# Tuning an antibody against a VRR-NUC domain protein

At the center of this site stood an arginine, on a helix it shared with several acidic residues. It belonged to our target, a VRR-NUC domain-containing protein, and the binder facing it was an antibody Fv.

The target sequence: METRIVNDIPEWRYQAAVIARLHALEDDGYPLTCAGDMNRAKRSRRERMEAKVTGLTAGEPDVRVYVTGGVLLSIEVKTPTGSRSKNQKDRHKKLTDLGFIVITAKAATPEELADEVERIVRSYL

The starting antibody: VH: QVQLVQSGAEVKKPGASVKVSCKASGYTFTKHYINWMRQAPGQGLEWMGWIFPEVGRTTYADKFQGRVTFTLDTSISTAYMELSRLRSDDTAVYYCARLIETGPSKVDPAIWGQGTLVTVSS VL: DVVMTQSPLSLPVTLGQPASISCRSSQSLQLSYGKKALHWYLQKPGQSPQLLIYEGSKRASGVPDRFSGSGSGTDFTLKISRVEAEDVGVYYCMQDLRGRPTFGQGTKLEIK

Modelled complex:
Amino acid sequence: METRIVNDIPEWRYQAAVIARLHALEDDGYPLTCAGDMNRAKRSRRERMEAKVTGLTAGEPDVRVYVTGGVLLSIEVKTPTGSRSKNQKDRHKKLTDLGFIVITAKAATPEELADEVERIVRSYL
Amino acid sequence: QVQLVQSGAEVKKPGASVKVSCKASGYTFTKHYINWMRQAPGQGLEWMGWIFPEVGRTTYADKFQGRVTFTLDTSISTAYMELSRLRSDDTAVYYCARLIETGPSKVDPAIWGQGTLVTVSS
Amino acid sequence: DVVMTQSPLSLPVTLGQPASISCRSSQSLQLSYGKKALHWYLQKPGQSPQLLIYEGSKRASGVPDRFSGSGSGTDFTLKISRVEAEDVGVYYCMQDLRGRPTFGQGTKLEIK
């Protein structure tokens, strides 16, 4: 059996599935909340300048999960064929050197990725 | 073919420790919880705790807190349960399992090891 | 922890007759989007437990359609429409609401 079709699903669909899953956990009363970001959004030259000077940082993980006990999980989502850029690798190392938890999550489908992220997040509850 | 294979039966004296192994195959070991349960002769199932290999976090049932330790060797896809300061009422069959996990997607099947009988007698 | 209470604890049944097992939880097992944190296992004599029903009503792969589950909130039921000799064993309900699973006491099904 070959998995030829999965490569066409864009990364934002993966992030959207993760965020939706985390919202569902929060709705069920689990002690967490989350925020997503669009670090890779298209920007005009002016918008790029404004983002840079206000602190948009290359390689910042796109999903943040705030969990009971003061725990922050920074999660980078990737498609099945995706890998971390140099900016992501450098940024993740800075965060982990400071003692923060950074996780790269990758799965074949958006729903499988949401399942993986849920399993990770639940282990910190 | 997804399976969990446990180490063989053990006979121990009170006060000793036992370490039971649970080797996983047929799935990505790091991405699923390993739960430990036990079942004393003629009794029901009792949850002891879990370990999540991807991040190494554990939770222990209150009854076993302080006496049980879960560890891993991810290079051989193996989980371990060590129970210390054994007493006769620790005689039971010990199981490792991948239980049903929450989520809206297709459910991975629950998989139980074959069980390991630990007999504690003087 | 969530307390799970099964009834009956012993269930002798005539071959070919229906059987019904009740499970109650000390907290609601109902989740958002219709999910239920309640599962049923069968442990046949000398074997490891095997999953029968997950999320209250969904049959696990390979489980015959004579097994069905129902219920919501705190009250759940497992039914066997026609008991066969291979159905002998101990049935357990289990909850996994908040990452600390608990089991009912078990219901021993045996043929009269």

Numbering ran sequentially along each chain. Every structure and every effect on binding was computed rather than measured.

That arginine, target R119, formed a salt bridge with heavy E101 and lay against heavy Y33 and F52. The light chain met a second patch, around target D28. Each round was compared with the parent sequence, the best design up to that point.

## Heavy S to D at position 105, light S to N at position 32

Heavy S105 touched target E111 and hydrogen-bonded to D115, while light S32 hydrogen-bonded to target D28. The model suggested that these mutations left affinity about where it was, so the parent sequence stayed.

Heavy D105 lost the bond, unsurprisingly for an acid among acids, while light N32 added one to the backbone of target D27. The effects may have canceled.

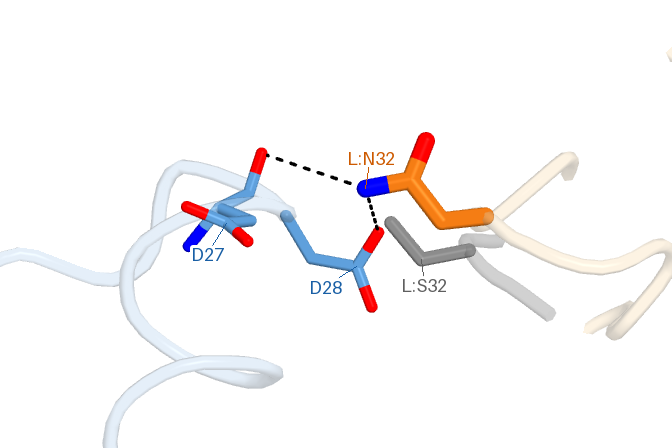
Light S to N at position 32 near target D27 and D28, with the old side chain gray, the new orange and target residues blue. Here and below, any dashes link polar atoms that lie close in one sampled model; some don't hold up in repeat predictions, and the text doesn't count them.

## Light S to G at position 32, light Y to H at position 33

Light S32 bonded to target D28 through both side chain and backbone, and light Y33 rested on target A24. Modeling suggested that, upon mutation, the binder roughly retained its affinity. Neither change was kept.

The glycine preserved the backbone bond, and the histidine found no lasting partner. Apparently neither original side chain was essential.

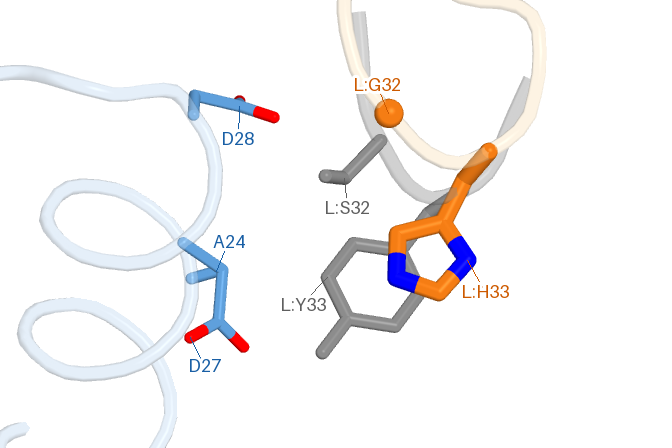
Light S to G at position 32 and Y to H at position 33, with target A24, D27 and D28.

## Heavy F to L at position 52, light S to I at position 32

Heavy F52 lay against target R119, I120 and S123, and light S32 bonded to target D28. The variant was predicted to keep about the affinity of the parent sequence, which remained in place.

The leucine covered the same residues, suggesting that hydrophobic bulk could stand in for the ring. The isoleucine leaned on target D28 and kept the backbone bond.

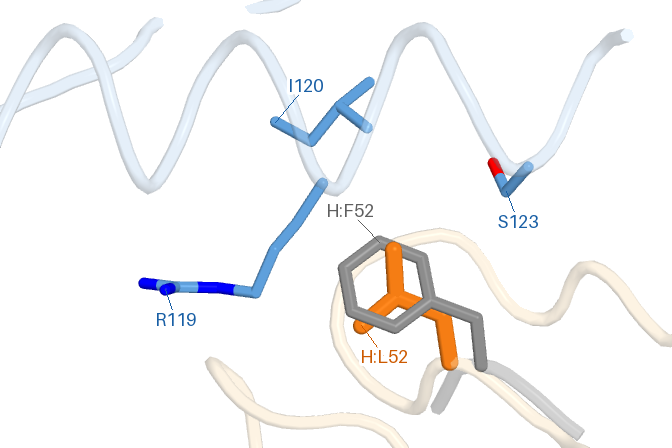
Heavy F to L at position 52, with target R119, I120 and S123.

## Heavy E to R at position 101, light L to Y at position 97

Here the round examined heavy E101, the salt-bridge partner of target R119, and light L97, whose backbone bonded to target Y30. Predicted binding was diminished, and the pair was dropped.

The complex could not be placed reliably. Setting arginine against arginine was a plausible cause, though the larger tyrosine may have contributed.

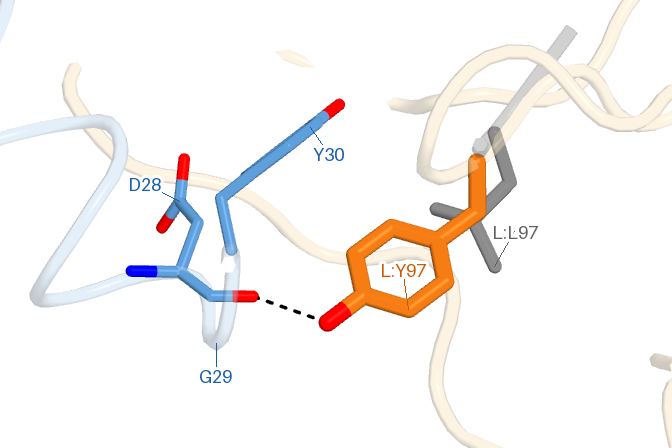
Light L to Y at position 97, with target D28, G29 and Y30.

## Heavy Y to E at position 33, heavy E to D at position 54

Heavy Y33 pressed on target R119 and S123 and hydrogen-bonded to their backbone. Heavy E54 touched target I120, close to the like-charged E116. Against the target, this form was predicted to perform far worse than the parent sequence, and was discarded.

No trustworthy pose emerged. Trading an aromatic ring for a charge probably cost packing, but the shorter acid at heavy 54 could not be excluded.

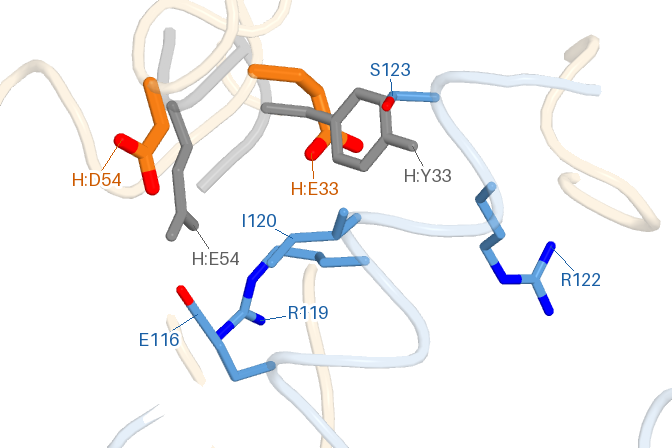
Heavy Y to E at position 33 and E to D at position 54, with target E116, R119, I120, R122 and S123.

## Heavy G to R at position 103, light L to E at position 31

Heavy G103 only grazed target R21 and D115, while light L31 sat against target D28. The model suggested that these mutations left affinity lower than before, so neither was kept.

The binding geometry was uncertain. The arginine may have been crowded, or the glutamate repelled by target D28.

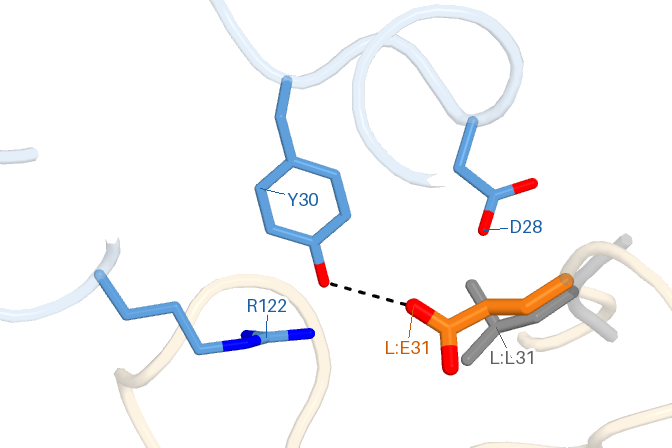
Light L to E at position 31, with target D28, Y30 and R122.

## Heavy F to T at position 52, heavy R to S at position 57

Heavy F52 covered target R119, I120 and S123. Heavy R57 lay along target S123 and Y124, bonding to the former's backbone. Modeling suggested that, upon these mutations, the binder lost a great deal of affinity, and the parent sequence stood.

No dependable complex was found. Both replacements were small and polar, and together they probably left the end of the helix poorly covered.

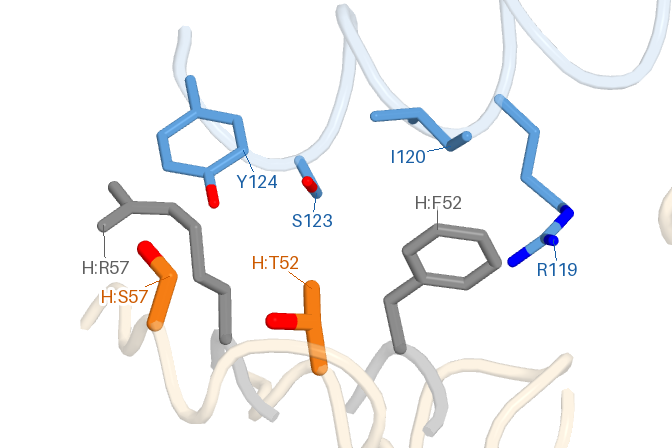
Heavy F to T at position 52 and R to S at position 57, with target R119, I120, S123 and Y124.

## Heavy P to S at position 104

Heavy P104 rested against target R21. The serine variant was predicted to gain affinity, and it became the parent sequence.

Heavy S104 hydrogen-bonded to target D115, as the backbone of heavy S105 now did too. Elsewhere, heavy V55 gained contact with target I103 and I120, while heavy F52 left target S123. Unlike proline, serine can donate hydrogen bonds, which likely suited this acidic spot.

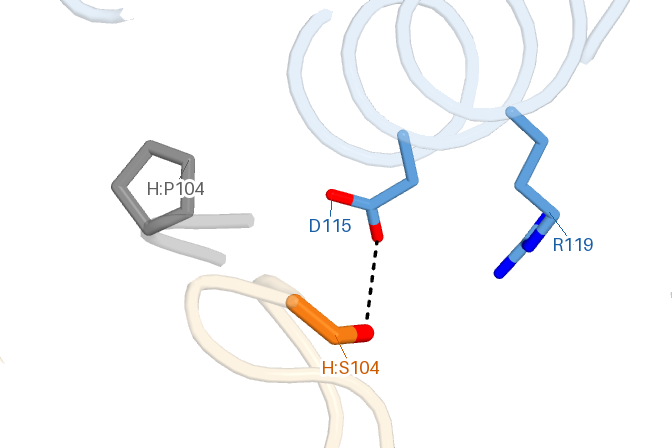
Heavy P to S at position 104, with target D115 and R119 and the old binder laid onto the new pose.

## Heavy Y to F at position 33, light S to K at position 32

Heavy Y33 both packed against and hydrogen-bonded to target R119 and S123, and light S32 bonded to target D28. In the predictions, this form performed better than the parent sequence, and both mutations were carried forward.

The phenylalanine kept the packing without the hydroxyl, and heavy F52 regained target S123. The lysine lay against target D27 and D28 with the backbone bond intact. Its charge may have suited those acids, but neither mutation was tested alone.

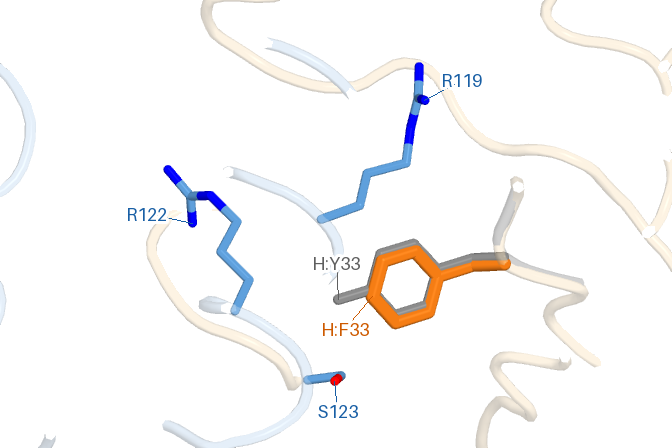
Heavy Y to F at position 33, with target R119, R122 and S123.

## Heavy I to V at position 100, light A to Y at position 37

Neither heavy I100 nor light A37 had a steady partner on the target. This form was predicted to perform worse than the parent sequence and was set aside.

The valine stayed out of contact, while the tyrosine hydrogen-bonded to target D28 and Y30. However, light K35 lost its salt bridge to target D28, and light L97 its backbone bond to target R122. The ring may have displaced better interactions than it made.

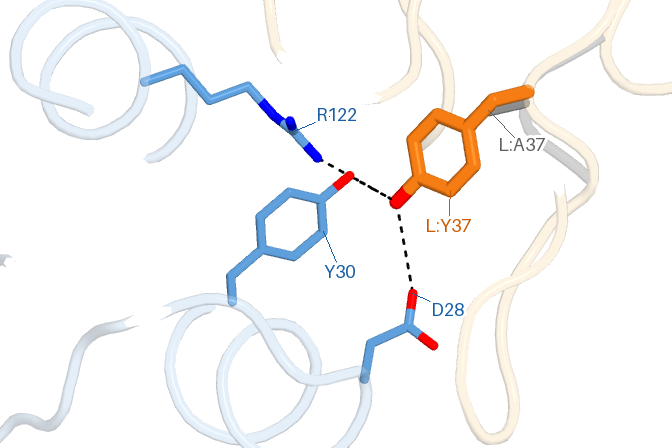
Light A to Y at position 37, with target D28, Y30 and R122.

## Heavy K to A at position 31, heavy F to H at position 52

Heavy K31 formed a salt bridge with target E116 and hydrogen bonds with target K106 and R119. Heavy F52 covered target R119, I120 and S123. The model suggested that the mutations left affinity far lower than before, and both were dropped.

The pose was too uncertain to read. Removing a charge pair while making a hydrophobic contact more polar was the likely cost.

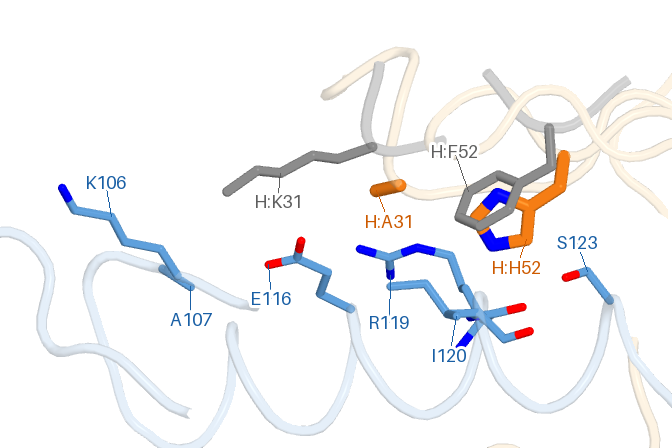
Heavy K to A at position 31 and F to H at position 52, with target K106, E116, R119, I120 and S123.

## Heavy G to L at position 103

Heavy G103 merely brushed target R21 and D115. Modeling suggested that, upon mutation to leucine, the binder lost affinity, so glycine stayed.

The leucine reached target E118, but heavy S104 lost its bond to target D115, and heavy K31 its backbone bond to target R119. The loop may have needed glycine's small size or flexibility, which would also fit the earlier arginine result.

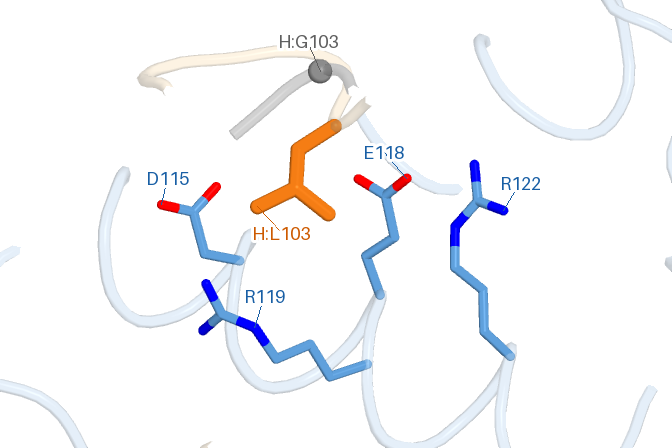
Heavy G to L at position 103, with target D115, E118, R119 and R122.

## Heavy H to Y at position 32, light A to Y at position 37

Heavy H32 leaned on target R119, and light A37 made no steady contact. The variant was predicted to lose affinity and was not adopted.

Heavy Y32 still met target R119, while light Y37 only skimmed target D28, Y30 and R122. Light K35 and L97 lost the same bonds as in the other round with light Y37, implicating that tyrosine without isolating it.

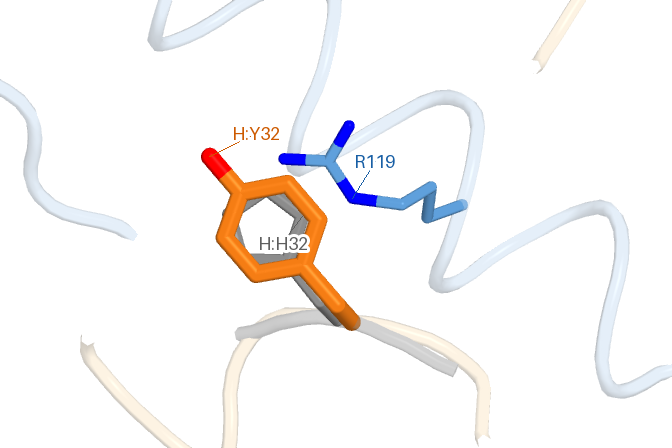
Heavy H to Y at position 32, with target R119.

## Heavy K to N at position 31

Here heavy K31, which reached target E116 and the backbone of target K106, was examined alone. Predicted binding was diminished by the mutation, and lysine was retained.

The asparagine kept only the backbone bond to target R119. Shorter and uncharged, it apparently could not replace the lysine's side-chain interactions.

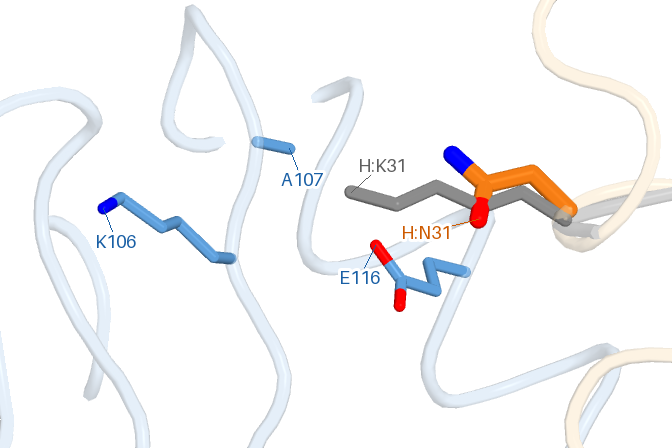
Heavy K to N at position 31, with target K106, A107 and E116.

## What the predictions favored

The best design carried heavy P to S at position 104, heavy Y to F at position 33 and light S to K at position 32. It was predicted to bind far better than the start, with moderate confidence in its modeled interface.

Its sequence: VH: QVQLVQSGAEVKKPGASVKVSCKASGYTFTKHFINWMRQAPGQGLEWMGWIFPEVGRTTYADKFQGRVTFTLDTSISTAYMELSRLRSDDTAVYYCARLIETGSSKVDPAIWGQGTLVTVSS VL: DVVMTQSPLSLPVTLGQPASISCRSSQSLQLKYGKKALHWYLQKPGQSPQLLIYEGSKRASGVPDRFSGSGSGTDFTLKISRVEAEDVGVYYCMQDLRGRPTFGQGTKLEIK

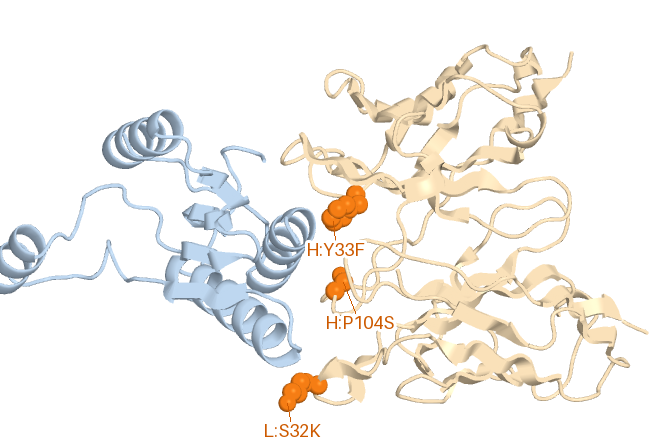
The whole final complex, with the target pale blue, the binder pale orange and side chains that differ from the start as orange spheres.

So what did this target want? Along its R119, I120 and S123, the predictions favored hydrophobic cover, with an aromatic ring at heavy 33 and phenylalanine or leucine at heavy 52, beside heavy W50 and R57. Around that core they favored complementary charges: heavy E101 and D108 against target R119, and heavy K31 against target E116. Target D115 was best served by small hydrogen-bond donors at heavy 104 and 105, next to glycine at heavy 103.

At target D28, the favored arrangement included light L31 and K35. Light 32 kept its backbone bond through varied side chains, with lysine in the best design. The predictions argued against bulk at heavy 103 and probably light 37, against small or polar replacements in the core, and against gaining new contacts at the expense of established salt bridges.